Researcher: The target is a hydrogenase maturation protease from Gammaproteobacteria, possibly just one domain of it.

Target sequence: MANRTLIFGFGNMGRQDDGLGVLLATHIKHMQFLGVDVDMNYQLNAEDALKISDYDMVIFADASVAIESSFELMPLEAESCIAFSTHAMTPGSILAMAEQLYDAKPKCYVLHIRGYEWEFGAPLSAHAKENLELTKAYIEDYLLNQKQPAA

Starting minibinder, 94 residues: MRRKLSRKEASRRLIKMVSVLIEFLKENVDPSDPELKKILKKYDKLFKEVIENGEPVDLDEIRKFLREIKKMGGALNEQARRAAKLLLAFVDEI

Backbone model:
């Protein structure tokens, strides 16, 4: 295959809107786009550096409180200093590890989906549910147009 | 191709990542964790040679250290265990 894309959704499905990234990834997995693999976890881990090194493009999907729009696709830069964490790794650290160990340079993005409520065991908040539907529509179109014919 | 590295360059990348892991463990792990303290004390000479001097060190000693980190308990050590597993796989390809 000429291009391989990984959609990597992460977040805690047991903590309401923190499940947005995993729910987006689950949807894309069911759509079965050609050349698109999907991975999911409640958090990013150090070994994910190896997984992303096999792809030309990686989109990390995550819930965010920091954006004003319903969702946002942002280019990701490798962090200049790799930082391990006691629990979760950041996408920037994972990319930095992939570059340093494997000389891998996938084009990476973070797809932020705006969340609002974070209660254990609760379903998605109404606003997060709306944002998820908008994000699904966006990313489906993005993936369909990824290799648009010139003619 | 990921494996076009010379043995010297692959070892250099490994040592750099081990140094980052060691710094993380020293700075960020629960001071009351006796298992980690025991491991860090056991490998203190290796840590000084790798971190401070940048000297190549016996890959078998690196493997031993990574295996001990990989099997540590404790929730706060989860990413260190996972990094150790990844680096062990990397060493096996050198």
């Amino acid at each position: 295959m000429a291009n391989r894309t990984l959609i990597f959704g992460f977040g805690n499905m047991g903590r309401q809107d923190d499940g947005l990234g995993v729910l987006l990834a689950t949807h894309i997995k069911h759509m079965q786009f050609l050349g698109v693999d999907v991975d999911m976890n409640y958090q990013l881990n150090a070994e994910d550096a190896l997984k992303i090194s096999d792809y030309d493009m990686v989109i990390f999907a995550d819930a965010s409180v920091a954006i004003e729009s319903s969702f946002e696709l942002m280019p990701l830069e490798a962090e200049s200093c790799i930082a391990f964490s006691t629990h979760a790794m950041t996408p920037g650290s994972i990319l930095a590890m992939a570059e340093q160990l494997y000389d891998a340079k996938p084009k990476c993005y973070v797809l932020h989906i705006r969340g609002y409520e974070w209660e254990f065991g609760a379903p998605l908040s109404a606003h997060a549910k709306e944002n998820l539907e908008l994000t699904k529509a966006y990313i489906e179109d993005y993936l369909l147009n990824q290799k648009q014919p010139a003619a | 191709m990921r494996r076009k590295l010379s043995r010297k360059e692959a070892s250099r990348r490994l040592i750099k990542m081990v140094s980052v892991l060691i710094e993380f463990l020293k700075e960020n792990v629960d001071p009351s964790d006796p298992e980690l303290k025991k491991i860090l004390k056991k490998y203190d000479k290796l840590f000084k040679e790798v971190i401070e001097n940048g000297e190549p060190v016996d890959l078998d000693e690196i493997r031993k250290f990574l295996r001990e980190i990989k099997k540590m308990g404790g929730a706060l050590n989860e990413q260190a265990r996972r990094a150790a597993k990844l680096l062990l796989a990397f060493v096996d390809e050198i």

Where is the site?

Modeller: It spans target helix residues such as E47, L50 and L101, and loop residues including C81 to M89 and D103. All structures and binding effects here come from computation, not experiment.

Researcher: What is the expected effect of L21A, in binder helix 1?

Modeller: It is expected to diminish binding. L21 packs against target F84, and with alanine no reliable pose emerges, probably because a methyl group cannot maintain that hydrophobic contact.

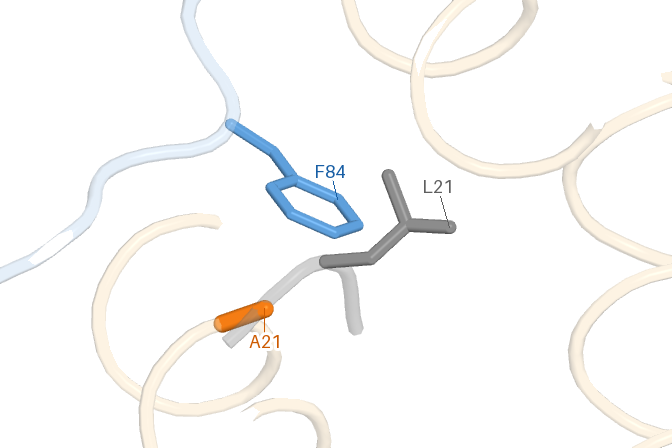
L21A beside target F84, with the old side chain gray, the new one orange and target residues blue. In every panel, a dashed line is a polar contact in that particular model; some don't hold up in repeat predictions, and the text doesn't count them.

Researcher: Can L21F be regarded as beneficial?

Modeller: Yes, it is predicted to help, and becomes the incumbent. Phenylalanine also meets target F84, plausibly with a broader, aromatic surface. Binder R2 gains a backbone hydrogen bond to target S53.

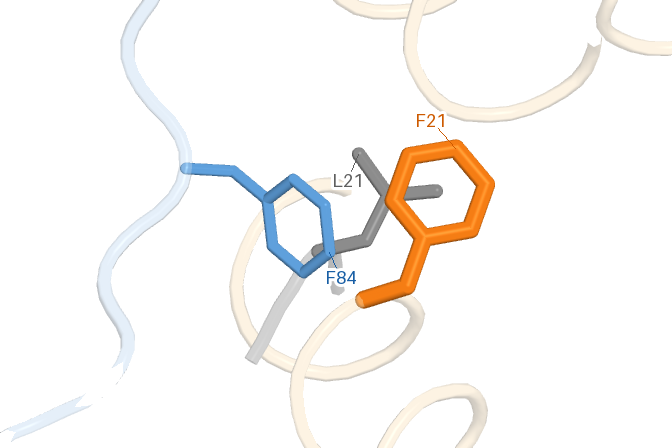
L21F beside target F84.

Researcher: Are L5K, F21L and F24I together likely to make the binder stickier?

Modeller: No, likely less sticky. Positions 5 and 21 have no lasting target contact. In helix 1, I24 touches target I82 and F84, whereas F24 covered F84 to T86. Binder R2 also loses its salt bridge to target D54.

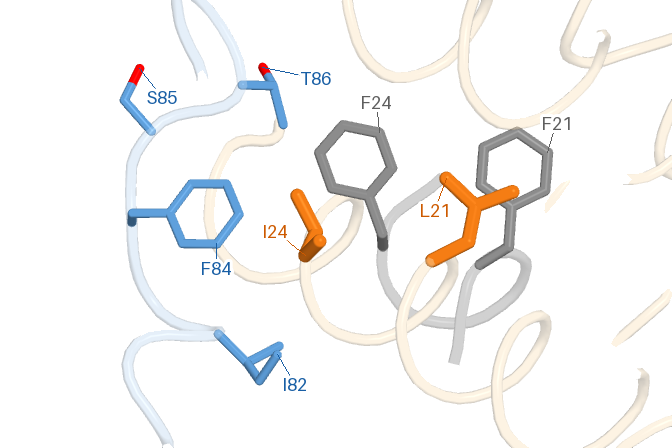
F24I and F21L with target I82, F84, S85 and T86.

Researcher: What should F21L, F24H and L86I do?

Modeller: They are expected to diminish binding. H24 hydrogen-bonds to the target backbone at F84 and S85, but I86, in helix 4, misses target L50, L101 and Y102, which leucine reached. Reduced hydrophobic packing may outweigh the new bonds.

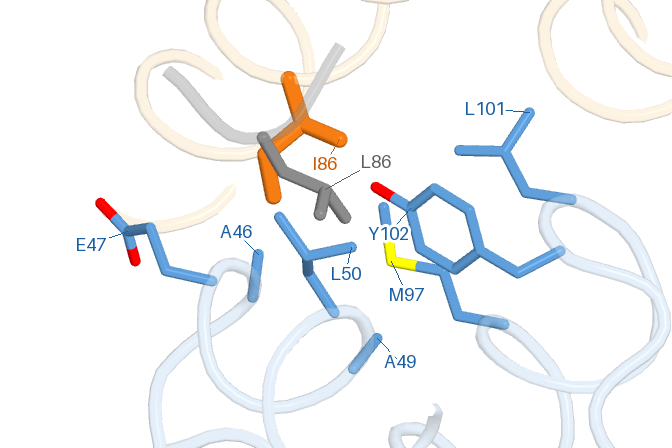
L86I with target A46, E47, L50, M97, L101 and Y102.

Researcher: Is the mutant with R13K, V20A, F24Y and A83Y beneficial?

Modeller: No, it is predicted to be strongly detrimental, with no dependable pose. In the incumbent, V20, F24 and A83 all touch target F84, so tyrosine replacing the small helix 4 alanine may crowd that cluster.

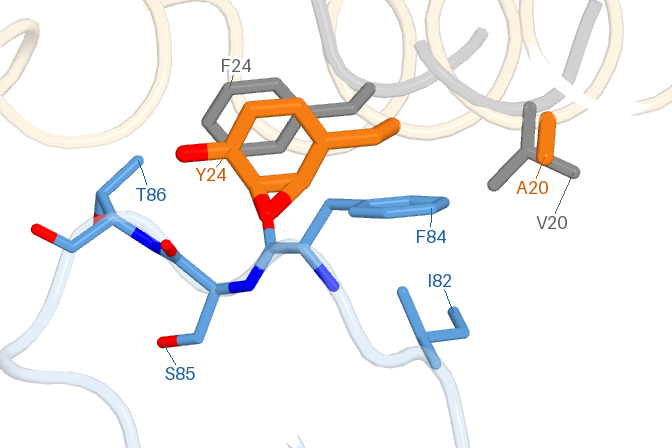
F24Y and V20A with target I82, F84, S85 and T86.

Researcher: Would L5I, R13P, V20A and A83G make it stickier?

Modeller: No, likely far less sticky, and the placement is uncertain. The change removes R13's salt bridge to target D103, while proline and glycine may destabilize helices 1 and 4.

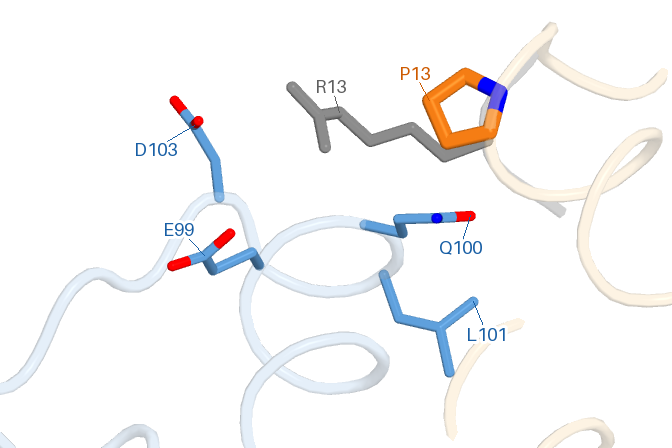
R13P with target E99, Q100, L101 and D103.

Researcher: What is expected from R13Q, V20Y, R82Y and L86M?

Modeller: Binding is expected to fall sharply. Q13 and Y20 only graze the target, and the salt bridges from positions 13 and 82 to target D103 and E47 disappear. M86 still packs broadly.

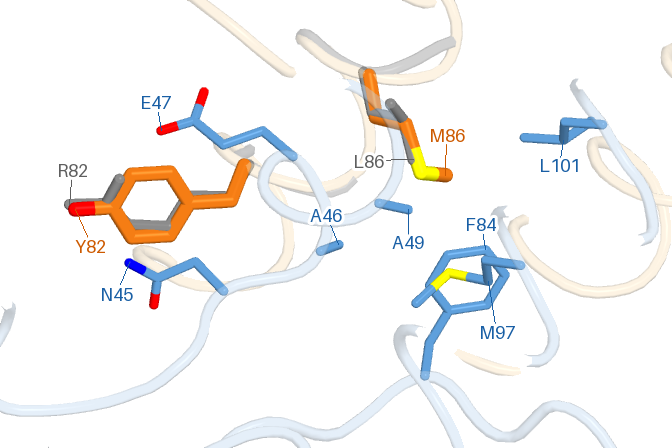
L86M and R82Y with target N45, A46, E47, F84, M97 and L101.

Researcher: Do R2E, L76M, L86Q and A89Q benefit engagement?

Modeller: No, the predicted harm is large, and no pose is convincing. Glutamate in the binder's N-terminal loop could repel target D54, R2's partner, and Q86 puts a polar group where leucine met hydrophobic residues.

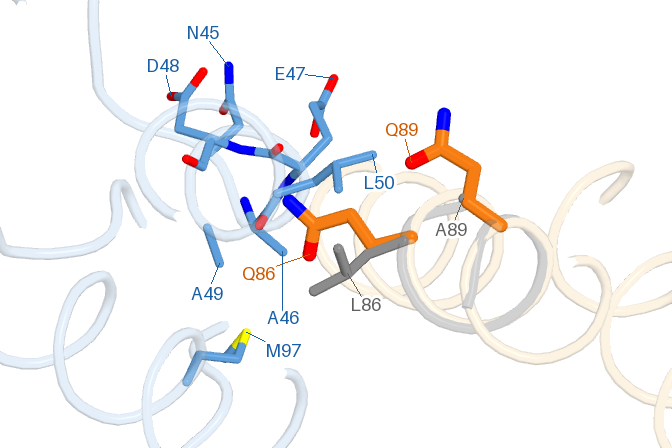
L86Q and A89Q, laid onto the earlier pose, with target N45 to L50 and M97.

Researcher: Is the F24L, R82M, A83Q mutant stickier?

Modeller: No, likely much less sticky, without a trustworthy pose. Methionine cannot reproduce R82's salt bridge to target E47, and the other substitutions both alter residues resting on target F84.

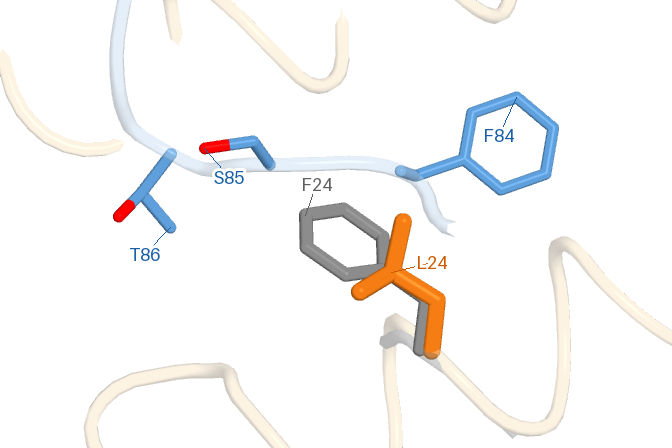
F24L, laid onto the earlier pose, with target F84, S85 and T86.

Researcher: How should K85E, F90L and E93I, all in helix 4, affect binding?

Modeller: They are expected to diminish it greatly, leaving the pose unresolved. The ring of F90, which lay against target L101 and Y102, is gone, and E85 may repel target E47.

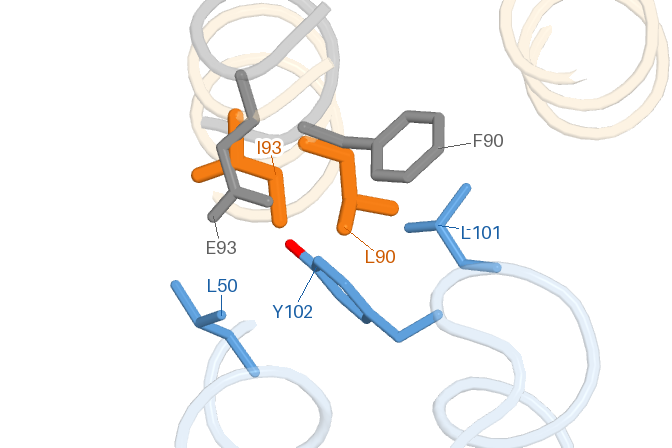
F90L and E93I, laid onto the earlier pose, with target L50, L101 and Y102.

Researcher: Can M1S, M17V, F24Q and N77S be considered beneficial?

Modeller: Yes, they are predicted to help, giving a new incumbent. Q24 hydrogen-bonds to the target backbone at I82 and F84, and loop residue S77 picks up target S85. V17 meets target Q100 and L101 instead of methionine's I82, F84 and L101, while S1 loses a backbone bond to target Y55. No single substitution can be credited.

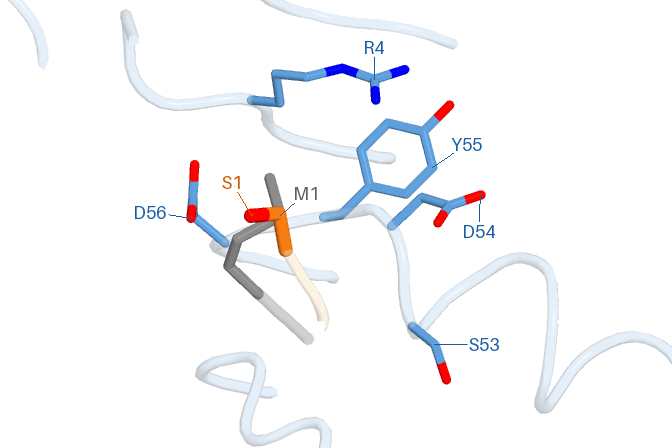
M1S with target R4 and S53 to D56.

Researcher: Is R13Q alone likely to add stickiness?

Modeller: No, the mutant is likely far less sticky. Arginine hydrogen-bonds to the target backbone at E99 and Q100 and pairs with target D103. Glutamine merely brushes target Q100 and L101, so losing those polar links probably explains the drop.

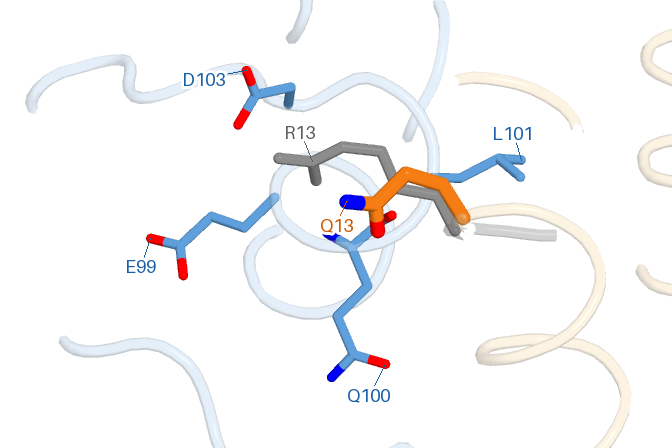
R13Q with target E99, Q100, L101 and D103.

Researcher: What is the expected effect of S1Y, V20L, R82V and L86W?

Modeller: A large expected loss of binding, with no settled pose. Valine cannot pair with target E47, and tryptophan may be too bulky beside it.

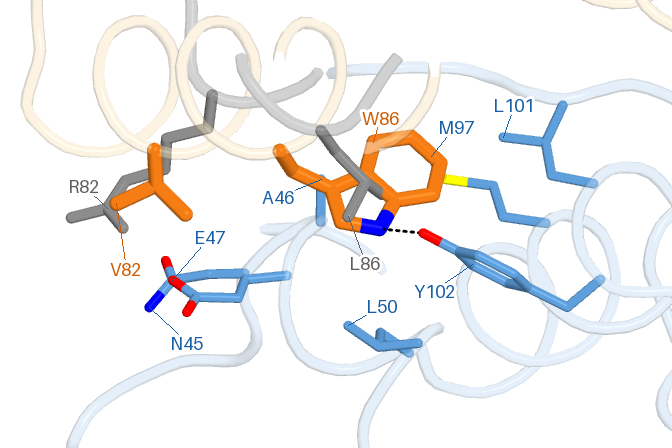
L86W and R82V with target N45 to E47, L50, M97, L101 and Y102.

Researcher: Are A80E, L87V and F90P, in helix 4, beneficial?

Modeller: No, they are predicted to be very detrimental, and the pose is unreliable. A80 shares a backbone hydrogen bond with target F84, where glutamate may fit poorly. L87 and F90 both cover target L101, and proline could also distort their helix.

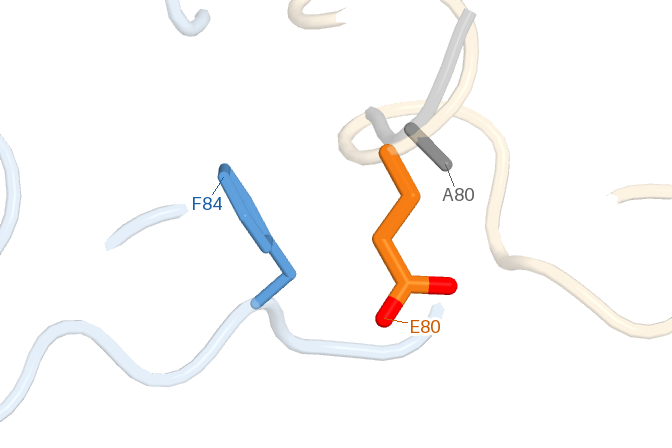
A80E beside target F84.

Researcher: Would E9D, R13Y, L87I and F90Q make it stickier?

Modeller: No, likely far less sticky, with no credible pose. D9 retains a negative charge that sat near target D103, while R13's countercharge goes. Q90 also replaces an aromatic contact on target L101 and Y102 with a polar group.

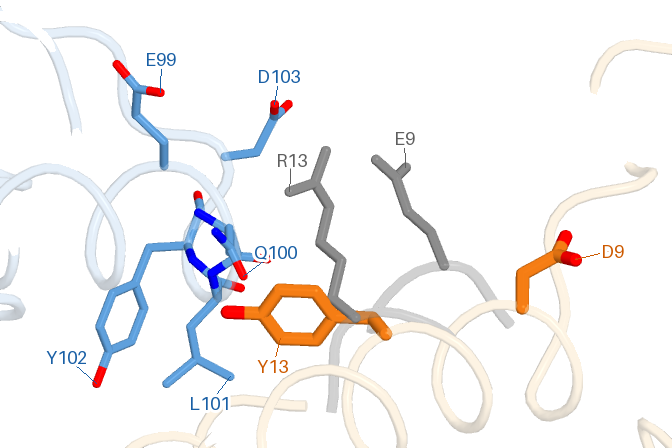
R13Y and E9D, laid onto the earlier pose, with target E99 to D103.

Researcher: What should K16Q, N28M, R82F and A83L do?

Modeller: They are expected to diminish binding. L83 reaches beyond target F84 to A46 and M97, but F82 loses the salt bridge to target E47, and M28, in helix 1, the hydrogen bond to target S85. Extra packing apparently fails to compensate. Position 16 stays disengaged.

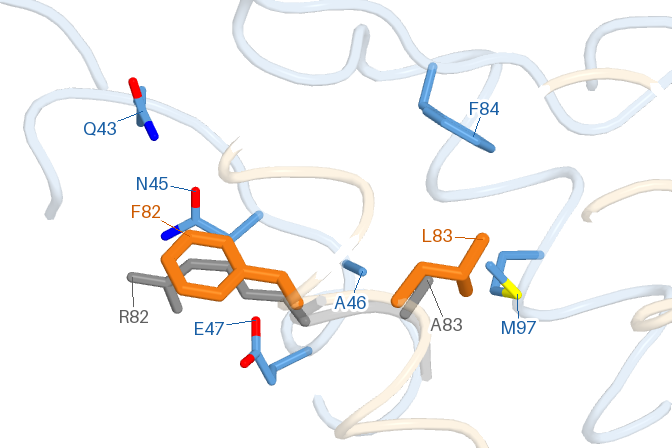
R82F and A83L with target Q43, N45 to E47, F84 and M97.

Researcher: Do R13N, V20Q and Q24F benefit engagement?

Modeller: Yes, they are predicted to, and this mutant becomes the incumbent. N13 gives up the salt bridge but hydrogen-bonds to target D103 and the L101 backbone. Where valine made only slight contact, Q20 hydrogen-bonds to target Q100 and the I82 backbone. F24 loses glutamine's bonds but still packs on target F84. Position 13 thus seems able to manage without a charge, at least in this combination.

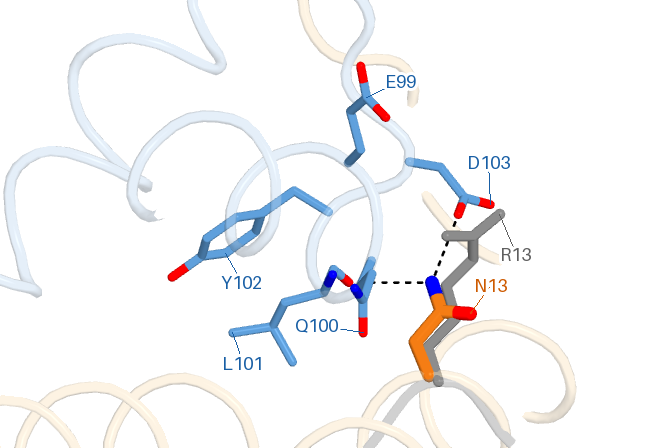
R13N with target E99 to D103.

Researcher: Are L5I, N13Y and R82S likely to make it stickier?

Modeller: No, likely much less sticky. I5 loses leucine's contact with target Y102 and D103. Y13 hydrogen-bonds to target Q100 but no longer to L101 or D103, and S82 trades the salt bridge with target E47 for hydrogen bonds.

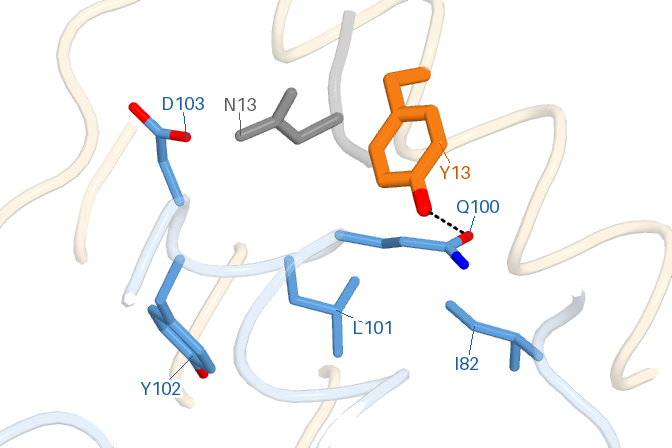
N13Y with target I82 and Q100 to D103.

Researcher: Which design is best overall?

Modeller: The one carrying M1S, R13N, M17V, V20Q, L21F and N77S. It is predicted to bind far better than the start, with a confidently modelled interface.

Final sequence: SRRKLSRKEASRNLIKVVSQFIEFLKENVDPSDPELKKILKKYDKLFKEVIENGEPVDLDEIRKFLREIKKMGGALSEQARRAAKLLLAFVDEI

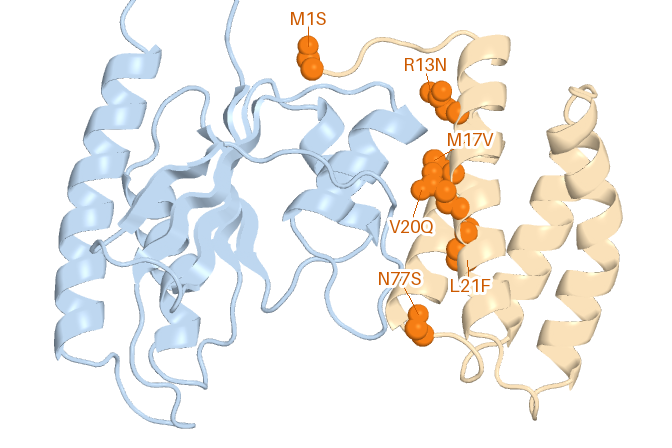
The final complex, target pale blue and binder pale orange, with side chains that differ from the start as orange spheres.

Researcher: What does this target want from a binder?

Modeller: The predictions favor hydrophobic cover at two patches: binder F21, F24 and a small A83 around target F84, and binder V17, L87 and F90 on target L101. Polar contacts surround them. Binder R2 and R82 pair with target D54 and E47, Q79 and Q20 hydrogen-bond to the target backbone, and position 13 engages target D103, through arginine or, alongside Q20 and F24, asparagine. Leucine is favored at binder position 86.

The predictions disfavor shrinking binder position 21 or putting glutamine at 13, each of which was isolated. Less certainly, since these came in groups, they disfavor replacing R82 or F90, introducing acids beside the target's acids, and placing proline in the contacting helices.